The target, a WGR domain-containing protein from Corallococcus: MSHFLANEALRSVVLYHPKPTEGWRYAVYTRKGGILDGRLLDSTPSTSFDEAQARMEQKLVELFGRPSTLRWEETSPGWWTGEALDGEA

The starting design, an 82-residue minibinder: SWEEFVEKKGDEYTFSVEDLKEYARELAKKISLEEVIEILKKIAQEVKEHRDKNGLEDSLALNFAIKHIKKLIKELEEIVAQ

This is the structural model for those sequences.
């Protein structure tokens, strides 16, 4: 099992619909200037933010090998940013 | 080529500012900064063309990569102008 971002520090995640007719996409930003983006698999236009958030947090465990604590805010309709709370260190 | 610091794995793209800077730094050991700038301009254009050709205008990773390549170009142009 590989944790692609295990040696990185999470800065933030963006979770959004690129169009109202599509499922969710995400972008994961690291503190040293990395980004990874993609589609949230098996999501649809009707997938709620709560469900998308739960799937995204599972993906973060897979990427980093550890849980992340995020404060989420809807920054515009259908666009959410989760800021890492433990990134103060 | 741009694939040296923008990676596609399935439907995911990754990019690292640190990888970009290391690439430019290694080039600068071998060629002039003016030549590094021209290579970076070509790479930014190639990433943009890939994004547009594949309908990926909404890819935050590709847009982030283009932004940071252009930022580095401006920084290098300022150094050359001194």
């Amino acid at each position: 099992m590989s944790h692609f971002l295990a040696n990185e520090a999470l800065r933030s995640v963006v979770l959004y619909h690129p169009k109202p007719t599509e499922g969710w996409r995400y972008a994961v930003y690291t503190r040293k200037g990395g980004i990874l983006d993609g589609r949230l698999l098996d999501s649809t236009p009707s997938t709620s933010f709560d469900e998308a958030q739960a799937r995204m947090e599972q993906k973060l465990v897979e990427l980093f090998g550890r849980p992340s604590t995020l404060r989420w805010e809807e920054t515009s309709p259908g666009w959410w940013t989760g800021e890492a709370l433990d990134g103060e260190a | 080529s741009w694939e040296e610091f923008v990676e596609k794995k399935g439907d995911e793209y990754t990019f690292s500012v640190e990888d970009l800077k290391e690439y430019a730094r290694e080039l600068a050991k071998k060629i002039s900064l003016e030549e590094v700038i021209e290579i970076l301009k070509k790479i930014a254009q190639e990433v943009k063309e890939h994004r547009d050709k594949n309908g990926l205008e909404d890819s935050l990773a590709l847009n982030f990569a283009i932004k940071h390549i252009k930022k580095l170009i401006k920084e290098l142009e300022e150094i050359v102008a001194q």

The site lies mainly on the target's β-sheet. The binder's second strand pairs with the target backbone at Ile35 and Asp37, while its third helix sets Leu60, Ala61 and Phe64 against a largely hydrophobic patch. All structures and outcomes come from comparing computed models, not from measurement.

## Mutant 1: Y13G+A61N

Against the starting design, the first incumbent, Y13G+A61N loses heavily on predicted affinity. No reliable pose emerges. Binder Tyr13 and Ala61 ordinarily hydrogen-bond to target Asp37 through their backbones. Glycine may loosen the strand, and asparagine may crowd target Ile35 and Asp37.

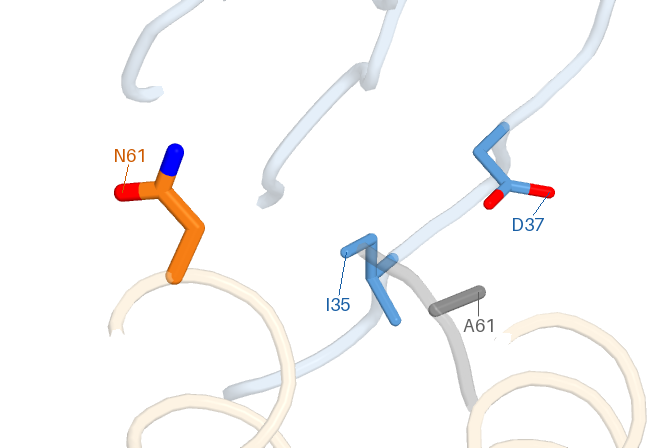
A61N beside target Ile35 and Asp37, with the mutant laid onto the earlier pose (old side chain gray, new orange, target blue). Throughout, dashed lines are the polar contacts of just the one model drawn; the discussion ignores those that don't recur across predictions.

## Mutant 2: T14L+S16P

With T14L+S16P introduced, predicted affinity falls sharply. The model cannot place the binder with confidence. Binder Thr14 rests against target Phe4 and Leu36, while Ser16 only grazes Gly33 and Gly34. Proline may distort the pairing strand, though leucine could also contribute.

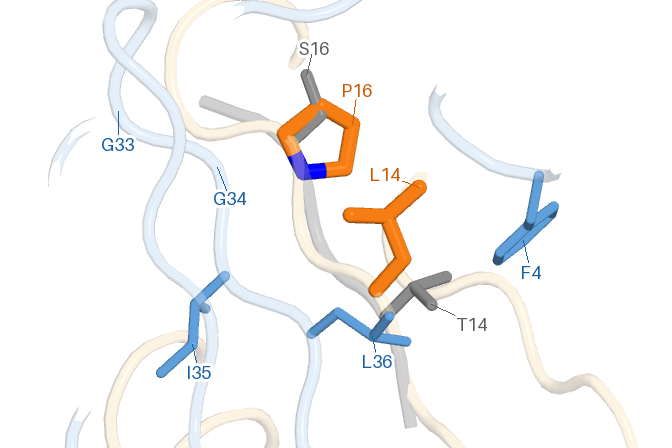
T14L+S16P with target Phe4 and Gly33 to Leu36.

## Mutant 3: L56E

If the binder undergoes L56E, the complex is expected to form more readily. Leu56, in a binder loop, has no lasting target contact, whereas glutamate forms salt bridges with target Arg25 and Arg39. This charge pairing probably explains the gain, and the mutant becomes the incumbent.

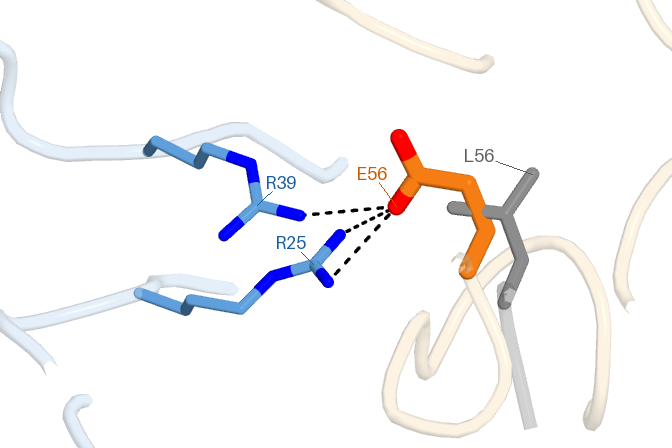
L56E with target Arg25 and Arg39.

## Mutant 4: L62S

L62S loses to the incumbent by a wide margin in predicted affinity. Leu62, in the binder's third helix, only brushes target Asp37, and serine makes no steady contact. Elsewhere, binder Glu12 and Tyr13 lose some contact with Asp37, and Asp58 loses its salt bridge to target Lys19. Leucine may therefore brace the binder's own fold.

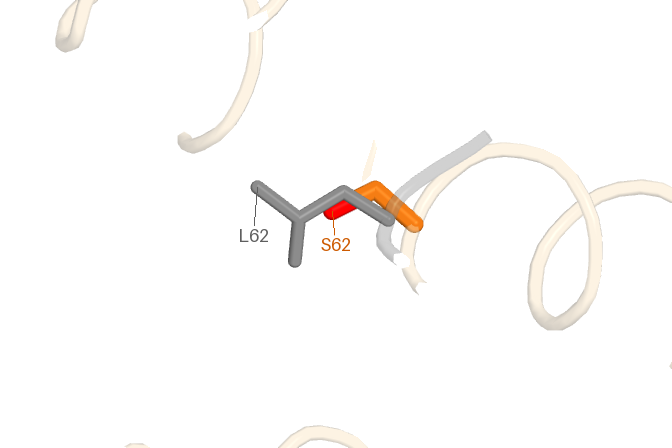
L62S, with no target residue near enough to draw.

## Mutant 5: K9E+D52E

With K9E+D52E, modelled affinity rises. Lys9, in the binder's first strand, gives up its contact with target Phe4, and position 52, in the second helix, stays clear of the target. The contacts do not explain the gain. Both changes are carried forward.

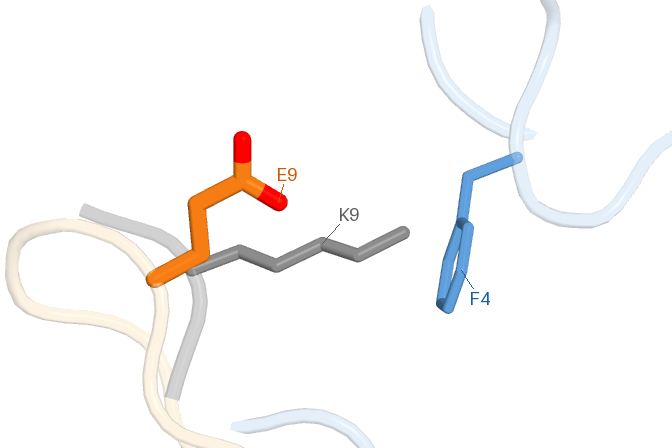
K9E with target Phe4.

## Mutant 6: D58W+S59D

D58W+S59D is predicted to make the complex form less readily. In the binder loop, Trp58 keeps the backbone hydrogen bond to target Tyr16 but loses Pro18 and Lys19. Asp59 replaces a hydrogen bond to target Asp37 with a potentially repulsive like charge. The salt bridges of binder Glu56 also vanish.

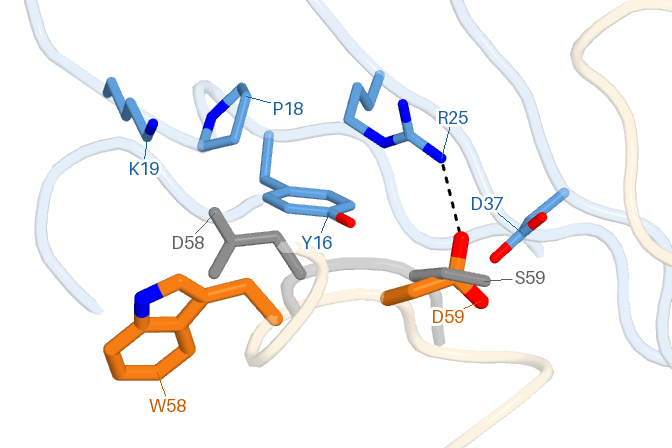
D58W+S59D with target Tyr16, Pro18, Lys19, Arg25 and Asp37.

## Mutant 7: E12L+L60Y

E12L+L60Y trails the incumbent badly on computed affinity. No dependable pose is found. Leucine cannot reproduce binder Glu12's hydrogen bond to target Tyr26 or its salt bridge to Lys59. Tyrosine may also be too bulky for Leu60's place among target Val14, Tyr16, Ala27 and Trp79.

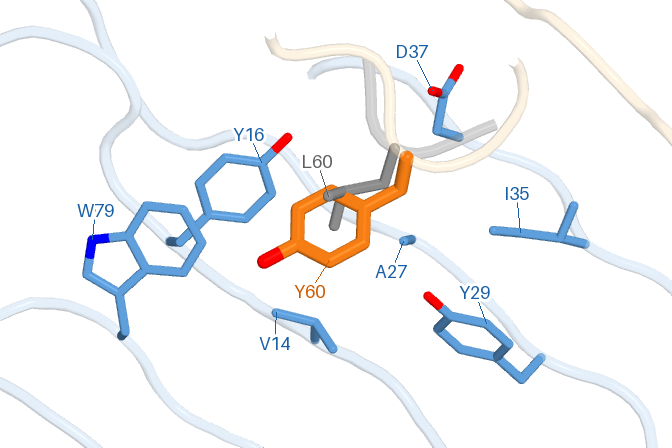
L60Y with target residues including Val14, Tyr16, Ala27 and Trp79.

## Mutant 8: F5L

With F5L in place, predicted affinity increases. Neither side chain at this binder loop position steadily touches the target, and binder Thr14 loses contact with target Leu36, so the interface offers no explanation. The mutant becomes the incumbent.

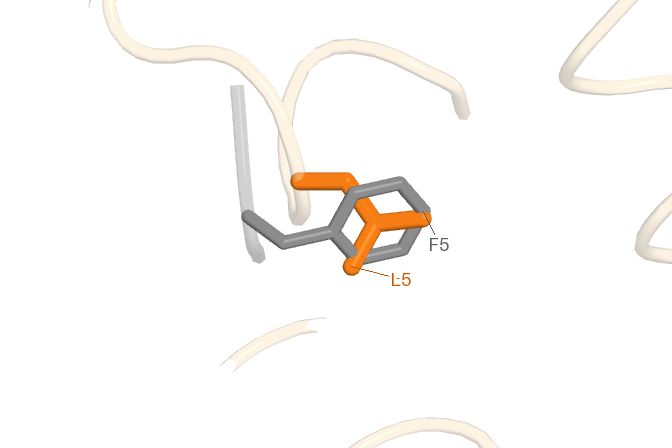
F5L, with no target residue in drawing range.

## Mutant 9: A61V+F64L

Given A61V+F64L, the complex is expected to form far less readily. Its pose is uncertain. Binder Ala61 fits against target Ile35 and Asp37, and Phe64 covers Tyr29 and Ile35. Branched valine may not fit, and leucine lacks the broad aromatic face, but the effects cannot be separated.

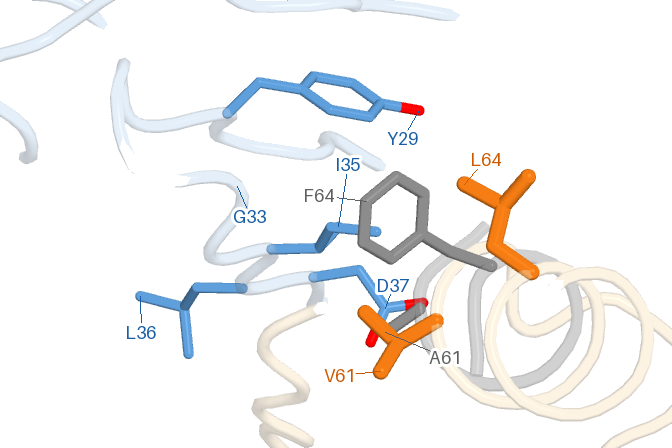
A61V+F64L with target Tyr29, Gly33 and Ile35 to Asp37.

## Mutant 10: F15Y+L60D

F15Y+L60D falls far behind the incumbent in predicted affinity. Binder Tyr15 preserves phenylalanine's strand pairing and packing with target Ile35. Asp60 gains a hydrogen bond to target Tyr29 but leaves Val14 and Tyr16, and the binder's hold on Asp37 and Arg39 loses contacts. A carboxylate in this hydrophobic patch is a plausible cause.

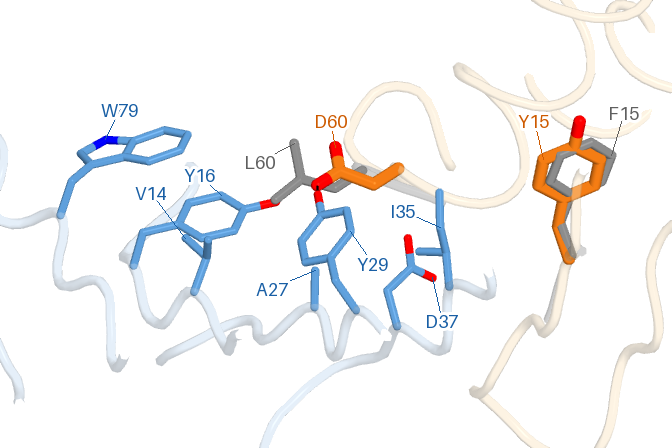
F15Y+L60D with target residues including Val14, Tyr16, Tyr29 and Ile35.

## Mutant 11: F15R+L62P

With F15R+L62P, computed affinity drops steeply. The binder finds no convincing placement. Arginine puts a charge where binder Phe15 meets target Ile35, and proline may disrupt the binder's third helix. Either could be responsible.

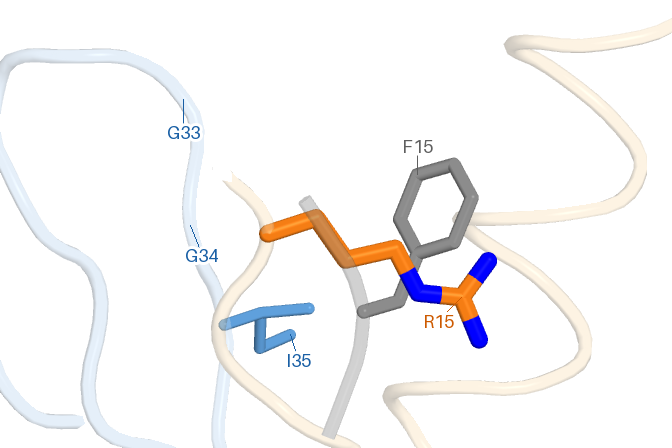
F15R with target Gly33 to Ile35, the mutant laid onto the earlier pose.

## Mutant 12: D58F+L62E

After D58F+L62E, the complex is predicted to form less readily. Binder Phe58 loses aspartate's contacts with target Tyr16, Pro18 and Lys19, while Glu62, like leucine, only skims Asp37. Binder Asp11 and Tyr13 also lose hydrogen bonds to target Arg39 and Asp37, respectively. As with tryptophan, an aromatic ring seems a poor substitute for Asp58.

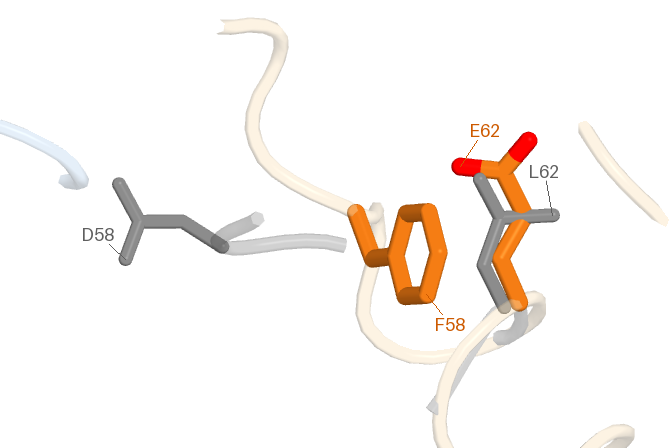
D58F+L62E, with the old binder laid onto the new pose and no target residue near enough to draw.

## Mutant 13: F64Y

F64Y roughly ties with the incumbent on predicted affinity. The binder's ring still lies against target Tyr29 and Ile35, and tyrosine adds contact with Gly33, including a hydrogen bond to its backbone. That bond may only repay the cost of shedding water. Phe64 stays.

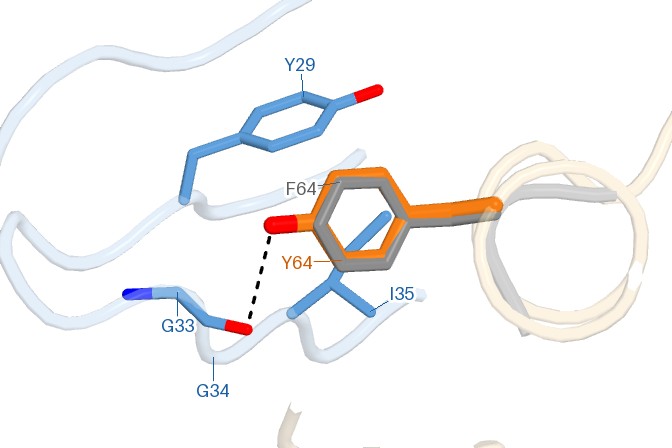
F64Y with target Tyr29 and Gly33 to Ile35.

## Mutant 14: L60I

With L60I introduced, modelled affinity falls. Binder Ile60 keeps the incumbent's contacts with target Val14, Tyr16, Ala27 and Asp37 and adds Trp79, while binder Glu18 reaches target Lys32. The contacts leave the decline unexplained, although a β-branched side chain may suit this helix less well.

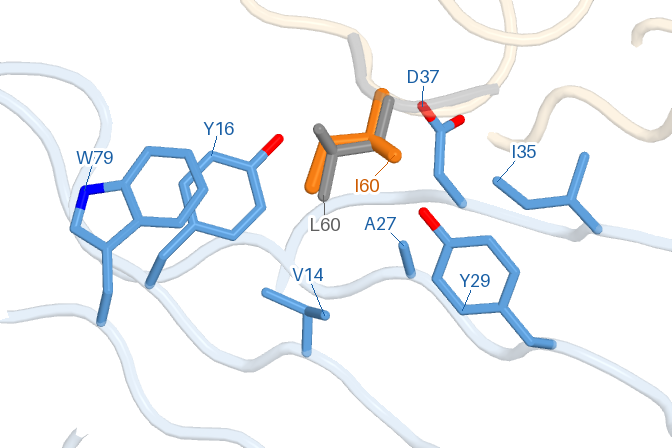
L60I with target residues including Val14, Tyr16, Ala27 and Trp79.

## Mutant 15: F15V+L60K

If the binder takes F15V+L60K, the complex is expected to form less readily. Binder Val15 keeps the backbone pairing with target Ile35 but not the packing. Lys60 trades target Val14 for Trp79, and binder Phe64 parts from target Tyr29. Lysine's long aliphatic stem may partly stand in for leucine.

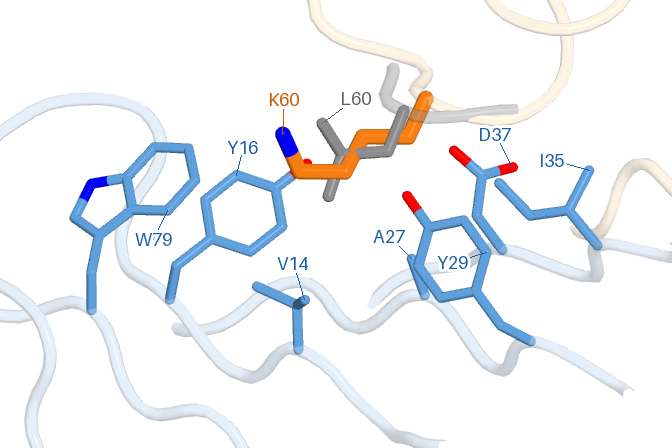
L60K with target residues including Val14, Tyr16, Ala27 and Trp79.

## Mutant 16: A61M

Against the incumbent, A61M loses heavily on predicted affinity. Binder Met61 still touches target Ile35 and Asp37, but backbone hydrogen bonds from binder positions 61 and 13 to Asp37 are lost, as is Asp11's bond to target Arg39. The larger side chain probably wedges the partners apart, despite added contacts with target Phe4 and Leu36.

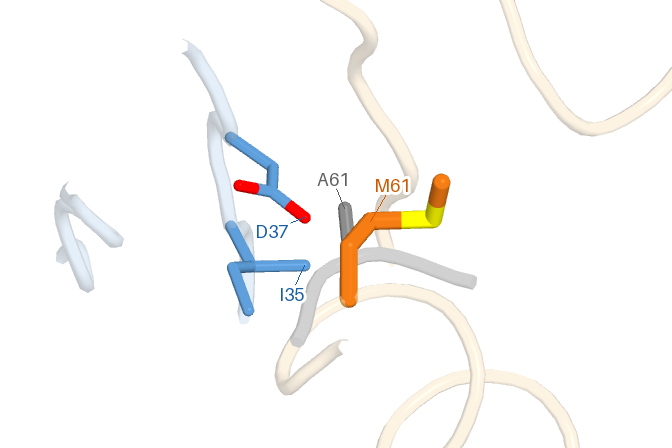
A61M with target Ile35 and Asp37.

## The final design

The best design carries F5L+K9E+D52E+L56E. Its interface is confidently modelled, and its predicted affinity is far above that of the start.

Final sequence: SWEELVEKEGDEYTFSVEDLKEYARELAKKISLEEVIEILKKIAQEVKEHREKNGEEDSLALNFAIKHIKKLIKELEEIVAQ

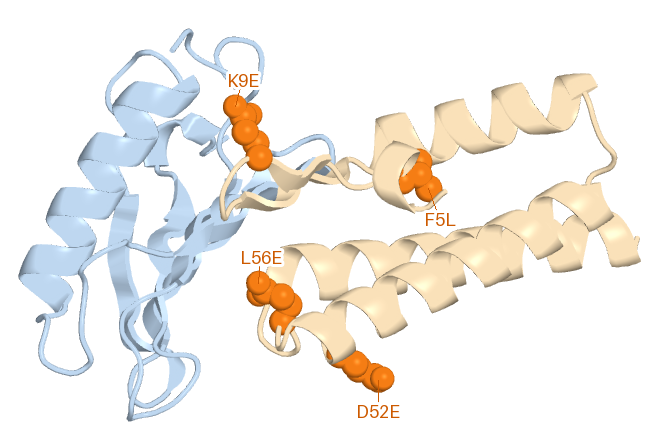
The final complex, with the target pale blue, the binder pale orange and the changed side chains as orange spheres.

The predictions favor a binder that pairs Tyr13, Phe15 and Val17 with the target backbone at Asp37, Ile35 and Gly33, and covers the neighboring hydrophobic patch with a helix. That helix does best with leucine at 60, a small alanine at 61 and either phenylalanine or tyrosine at 64. Leu62 is worth keeping despite its minimal target contact.

Around this center, acidic binder residues meet basic target residues: Glu12 with Lys59, Glu56 with Arg25 and Arg39, and Asp58 with Lys19. Of these, only Glu56 is tested alone. The predictions argue against bulk at binder position 61, isoleucine at 60 and serine at 62. Less directly, since the changes come in pairs, they also disfavor charge at 60, aromatics at 58, an acid at 59 beside target Asp37, and glycine or proline within the binding strand and helix.